Biochemist: The target is an alpha/beta hydrolase from Pseudomonadota: MHFYKLLILVLAVAVSSARAELPDYQAFTAQGTHLLLWVSSERGRAEPEVQAAQKLATQGVEVWSLDPLYAYFLPQLSRSMDAISQQDMADWLRSALASGKRVSVLAVSRAAVPVLRAAALLEPAQRRQIGVVLMYPNLYTVAEPLAAPDYLDLGPLKGLRVRILQPRRSAATPWLPGLVEHLKVYGATVESVVLENVREGYWARETPTEFEIAEGRRMDGLLLREMKALGQK

The starting nanobody, numbered sequentially, is: EVQLQASGGGLVQPGGSLRLSCAASGIIVSSYIMSWYRQAPGKQREVVATILTNGTIVYQDSVEGRFTISRDMAKNTVYLQMNSLKPEDTAVYFCNAKKFLSDGGGYWGQGTQVTVSS

Co-folded model of the target and the binder:
Amino acid sequence: MHFYKLLILVLAVAVSSARAELPDYQAFTAQGTHLLLWVSSERGRAEPEVQAAQKLATQGVEVWSLDPLYAYFLPQLSRSMDAISQQDMADWLRSALASGKRVSVLAVSRAAVPVLRAAALLEPAQRRQIGVVLMYPNLYTVAEPLAAPDYLDLGPLKGLRVRILQPRRSAATPWLPGLVEHLKVYGATVESVVLENVREGYWARETPTEFEIAEGRRMDGLLLREMKALGQK
Amino acid sequence: EVQLQASGGGLVQPGGSLRLSCAASGIIVSSYIMSWYRQAPGKQREVVATILTNGTIVYQDSVEGRFTISRDMAKNTVYLQMNSLKPEDTAVYFCNAKKFLSDGGGYWGQGTQVTVSS
């Protein structure tokens, strides 16, 4: 069994230091009842994401931070996400449910693909126990010029609650209604929120606006609100 | 004990070919994510090709169409066939074996030098 939580417990080195033993996978422990699986984009895990995970842990939310392309030693390309094993990711989701905590998953950009495909492999009862936050999800195939985008095939998502966080300043934002409908076709319950005045990946821009800097520092608050919204259903 | 033995590097002219080998012992290559990395002087190590346990292959953009990763189950060996070599392919090449959510960086072979120059 490839459960992350079990491997960490077997190593028994949690007391040796505060640093993660697995650089492509990092746990931020907390005593609360919530667990957030944070799946970074194809651009890798950024330092502001680590800082937000640390802040969430001080507020009682355990975080499992995964850089999936690093975990698979894949090139940092969007198409690498499509190659990630659905079964491996589903096993990881099941290990999170086995914690007994309330599970939410954040997937950024093309990380939505392995997360949603993994969710589709879960039993319907398990799927009802998780909520997914998608930050500017990239579920698109190669689009023809001047045409609406096509989407990757997913599996059945009935019972899955999904919230989409879509930056206003993104070329993909006009297609948000179509993306919402696409996920509903697979049976997911979907709501979307447009994030005003920010671009995709605003927490890690080379030349961020002052507003983007402020919003980047508030990612923990944003995610707490989203996790609460997932629970109201 | 797990060992990965990388070999096959050398000096070639631009446009030439080389075949790198990574012979594994202590693991079965089909049960691991197998990758070739390279590191040029003063640069970060980068993944050039990965073959997953299910046989799915992904290449870095700069090598796709020129490099081919493969596995030989009978020899428990992973290959990197490198064709149409360019000076920018000059680097130390490493093979790696890793399982998902394992002990960090997985198992690394010793590097083999590839030099492409006229």

Structural biologist: All the structures and changes in binding here are predictions, not measurements.

Biochemist: The first trial is T53R, in the binder's CDR2. What does it do?

Structural biologist: T53 has no steady contact with the target. With arginine, the modelled interaction gets weaker, and no reliable pose emerges. No lost contact explains this, and the starting design remains the template, the one the next edit is made on.

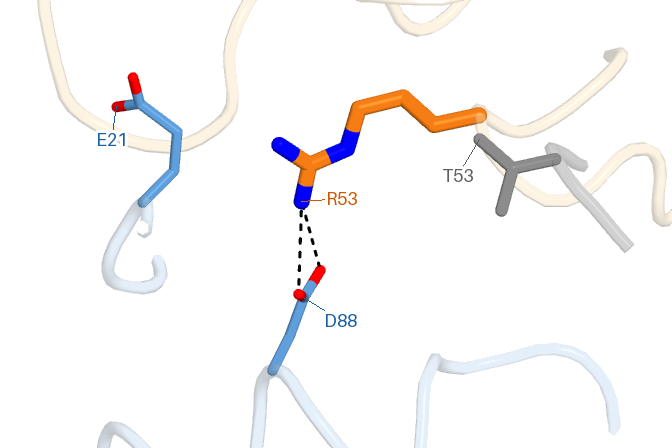
T53R near target E21 and D88, with the old side chain gray, the new one orange and target residues blue. Throughout, dashed lines are the polar contacts of just the one model drawn; the text follows the consensus of the predictions, so the two can differ.

Biochemist: What about V58W, also in CDR2?

Structural biologist: V58 rests against target L74, P75 and S80. The edit weakens the modelled interaction and leaves the pose uncertain. Tryptophan is probably too bulky for a spot that valine fits, so valine stays.

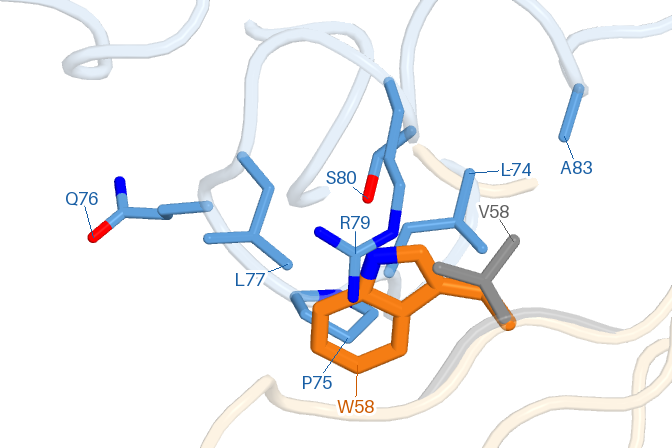
V58W overlaid on the template's pose, near target L74, P75 and S80.

Biochemist: And L52I/T53R/F100N?

Structural biologist: Binder L52 lies against target A83, T53 has no regular partner, and F100 in CDR3 touches target A71, Y72 and D88. The modelled interaction comes out weaker, with no trustworthy pose. Reshaping the leucine or losing the aromatic ring could cost packing, but the three effects can't be separated. None is kept.

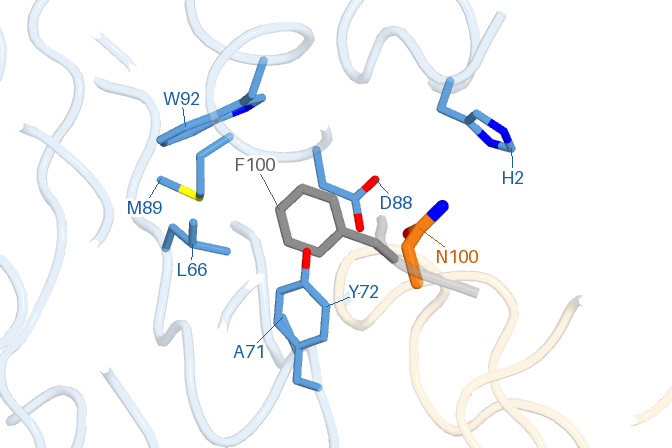
F100N overlaid on the template's pose, near target A71, Y72 and D88.

Biochemist: How does K98H/S102M fare, in CDR3?

Structural biologist: K98 sits against target A71 and F73, while S102 has no lasting contact. The modelled interaction gets stronger. H98 still meets F73 and adds hydrogen bonds to target D24 and the backbone of A71, while M102 only grazes D24. The new bonds may help, but the edits arrive together, so neither can take the credit. This becomes the template.

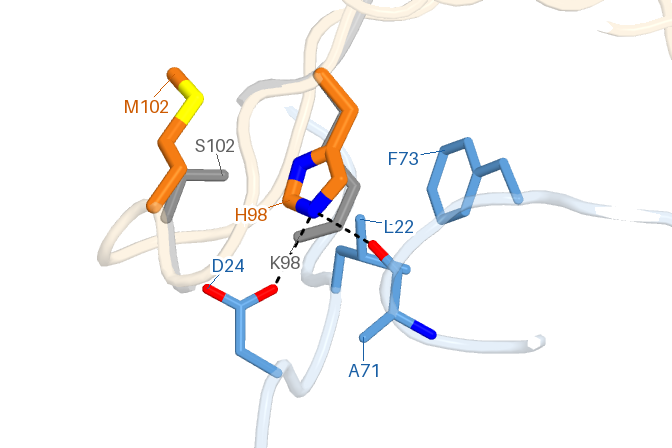
K98H/S102M with the old binder overlaid on the new pose, near target D24, A71 and F73.

Biochemist: What happens with Y107N, further along CDR3?

Structural biologist: Y107 has no consistent target contact, yet the modelled interaction becomes much weaker, and the binder finds no convincing pose. The contacts don't account for that, though the ring might support the loop's shape. Tyrosine stays.

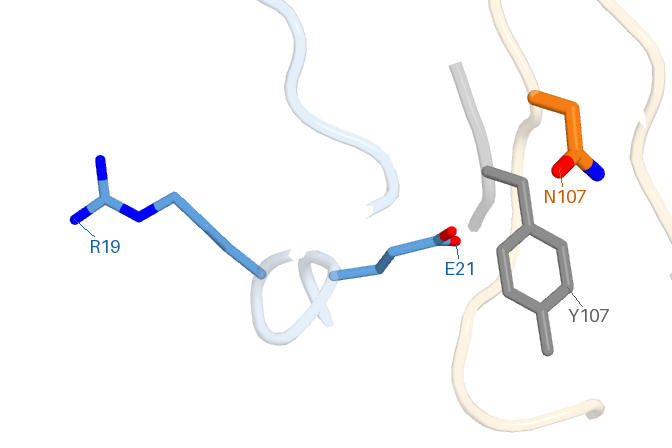
Y107N near target R19 and E21.

Biochemist: And G104W, in the same loop?

Structural biologist: G104 brushes target A20, E21 and L22. Here the modelled interaction weakens sharply, with no dependable pose. Glycine allows close approach and backbone angles that other residues disfavor, and tryptophan may interfere with either. The template is unchanged.

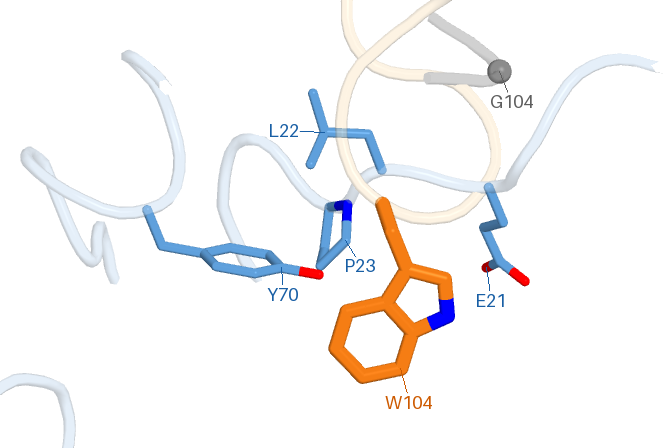
G104W overlaid on the template's pose, near target E21, L22 and P23.

Biochemist: What does S35R do, in CDR1?

Structural biologist: S35 hydrogen-bonds to the backbone of target F73. Arginine makes the modelled interaction far weaker and leaves the pose unresolved. A short hydroxyl can reach a backbone in tight quarters, where a long, charged side chain probably has no room. Serine is retained.

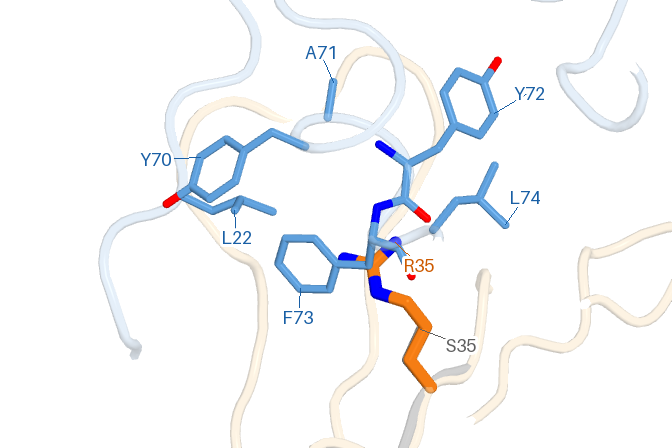
S35R overlaid on the template's pose, near target Y72, F73 and L74.

Biochemist: What about T53R/N96G/F100N?

Structural biologist: T53 still lacks a steady partner. N96 in CDR3 leans on target F73, and F100 on target L66, A71, Y72 and D88. The modelled interaction strengthens, making this the template. R53 forms a salt bridge with D88, G96 just skims F73, and N100 lightly touches target D24, Y72 and D88. The pose shifts, so binder S35, R45 and Q60 gain packing on target F73, Y70 and P75 respectively, while binder Y37 leaves F73 and L101 leaves target Y25.

T53R and F100N both appeared in designs that fared worse, so context seems to matter. The smaller residues at 96 and 100 may let the binder settle where arginine reaches D88, but no edit is isolated, and the template has also changed since those trials.

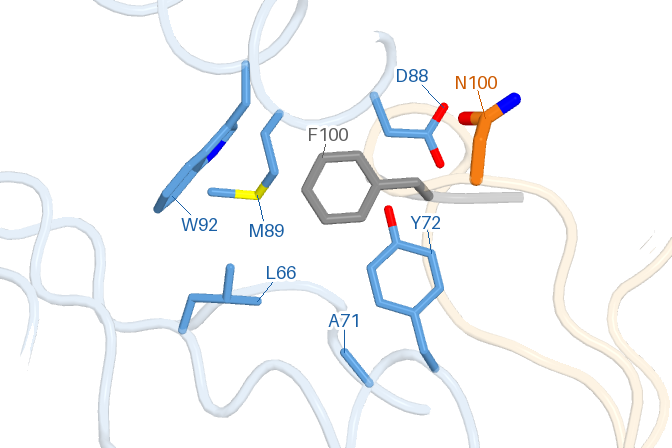
F100N near target L66, A71, Y72 and D88.

Biochemist: How about V58Q?

Structural biologist: V58 now sits on target L74 and P75. The modelled interaction gets much weaker, and no pose is well supported. Glutamine brings a polar amide to a nonpolar patch. Taken with the tryptophan result, this suggests a need for something both compact and hydrophobic, so valine remains.

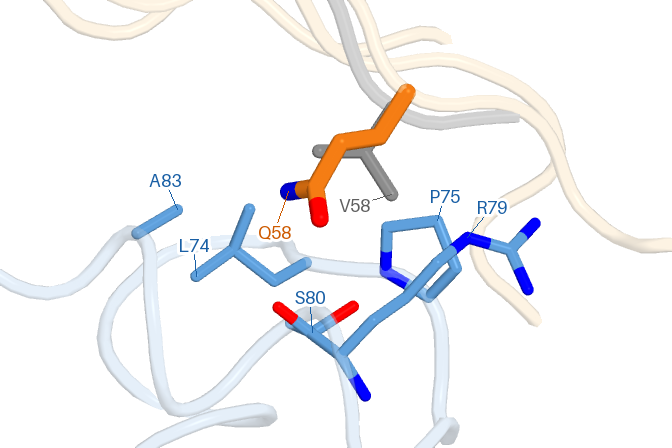
V58Q overlaid on the template's pose, near target L74 and P75.

Biochemist: What does H98K do?

Structural biologist: H98 hydrogen-bonds to target D24 and the A71 backbone, and lies against A71 and F73. With lysine restored, the modelled interaction gets much stronger. K98 keeps the F73 contact and forms a salt bridge with D24, while binder M102 gains packing on target D91. Lysine probably suits this spot because its hydrocarbon stem can lie on the ring while its charged tip meets the aspartate. The starting design's lysine lacked that bridge, so the benefit may depend on the shifted pose. This is the new template.

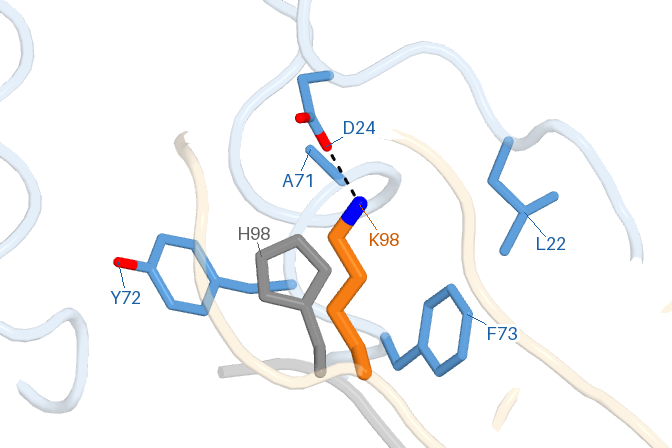
H98K near target D24, A71 and F73.

Biochemist: And L52P/R53K/A97M?

Structural biologist: L52 rests on target A83, R53 pairs with target D88, and A97 in CDR3 grazes target F73. The modelled interaction is far weaker. P52 holds no steady contact, K53 only brushes D88, and M97 still hardly meets F73. The pose moves, costing binder M102 its contact with target D91 and binder G105 its backbone hydrogen bond with target L22. Proline may distort CDR2, and lysine may not match arginine's reach, but the blame can't be apportioned. All three are dropped.

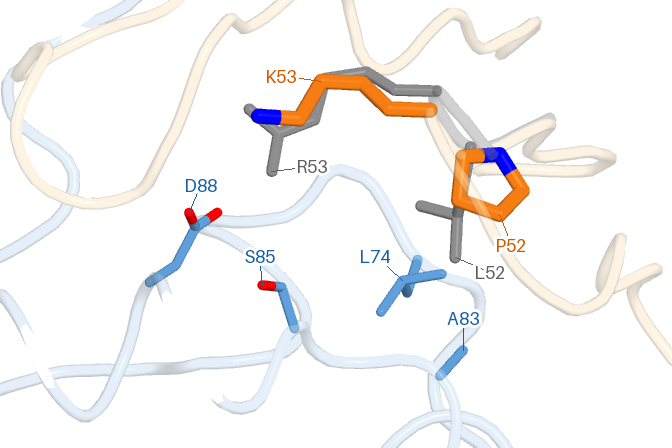
L52P/R53K near target A83 and D88.

Biochemist: What about G106L, in CDR3?

Structural biologist: G106 lightly touches target A20, L22 and F73. Leucine weakens the modelled interaction. It does pack against F73, but the pose shifts, and again M102 loses D91 and G105 loses its bond to L22. The extra bulk seems to displace the loop, costing more than it adds. Glycine stays.

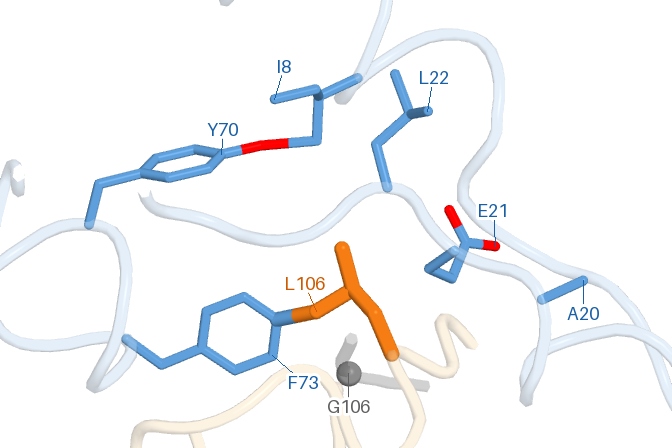
G106L near target A20, L22 and F73.

Biochemist: How does N100M fare?

Structural biologist: N100 makes only glancing contact with target D24 and D88. The modelled interaction is about the same. Methionine touches those two just as lightly. Binder M102 trades target D91 for Y25, and binder L101 loses target W92. Position 100 appears to contribute little directly in this pose, and the template keeps asparagine.

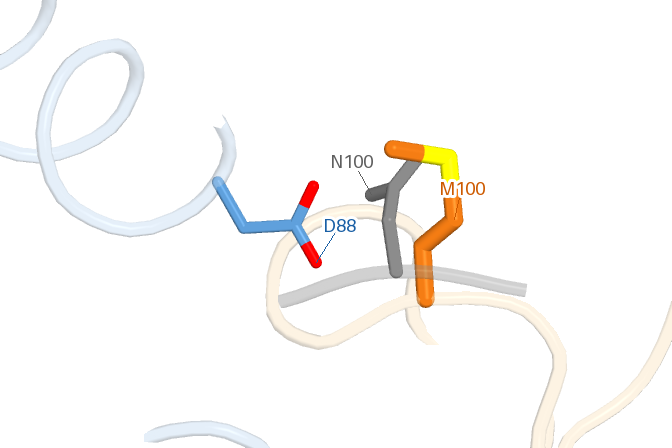
N100M near target D88.

Biochemist: And M102S?

Structural biologist: M102 lies against target D91 and W92. Serine leaves the modelled interaction essentially unchanged. S102 merely grazes target D24, while binder L101 gains packing there. Methionine's contacts therefore look dispensable, or are offset by its neighbor's adjustment. The template keeps M102.

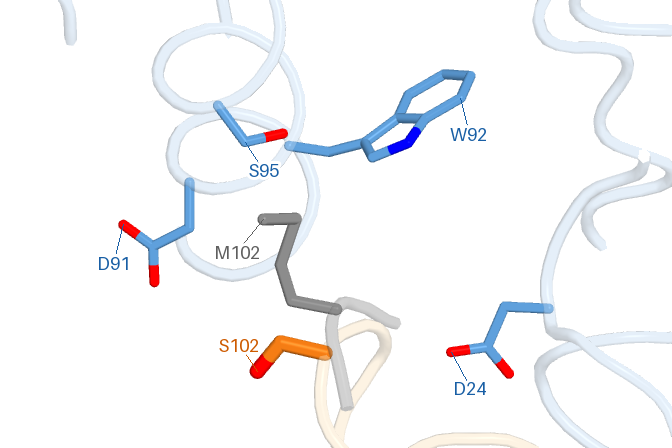
M102S near target D24, D91 and W92.

Biochemist: Which design is best overall?

Structural biologist: The template left by H98K, which differs from the start by T53R/N96G/F100N/S102M. Its modelled interaction is much stronger than the starting design's, and its interface is confidently predicted.

Its sequence is: EVQLQASGGGLVQPGGSLRLSCAASGIIVSSYIMSWYRQAPGKQREVVATILRNGTIVYQDSVEGRFTISRDMAKNTVYLQMNSLKPEDTAVYFCGAKKNLMDGGGYWGQGTQVTVSS

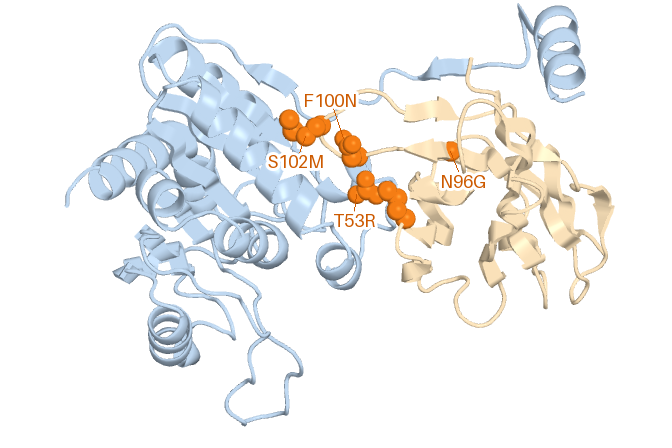
The whole final complex, with the target pale blue, the binder pale orange and side chains that differ from the start as orange spheres.

Biochemist: What does this target want from a binder?

Structural biologist: The predictions favor a close fit around target Y72 to P75. Binder I33, V47 and V58 supply compact hydrophobic side chains there, while the small hydroxyls of S35 and T50 bond to the F73 backbone. Nearby, binder L52 covers target A83, and L101 meets target L66, Y72 and W92.

Around that core they favor complementary charges: binder K98 with target D24, binder R53 with target D88, and binder D61 and E64 with target R79. Lysine's advantage over histidine at 98 is the clearest single gain. R53 appears in an improvement only alongside G96 and N100, and the acidic pair is never varied.

They also favor glycines in CDR3, where the backbones of binder D103 and G104 bond to target D24, and that of G105 to target L22. Binder Y107, which ends up against target R19, is worth keeping, and W108 rests on target A20 and L22. Positions 100 and 102 tolerate the swaps tried in the final pose. The predictions argue against bulk at binder positions 35, 104 and 106, a large or polar residue at 58, and replacing a residue just because it shows no steady contact.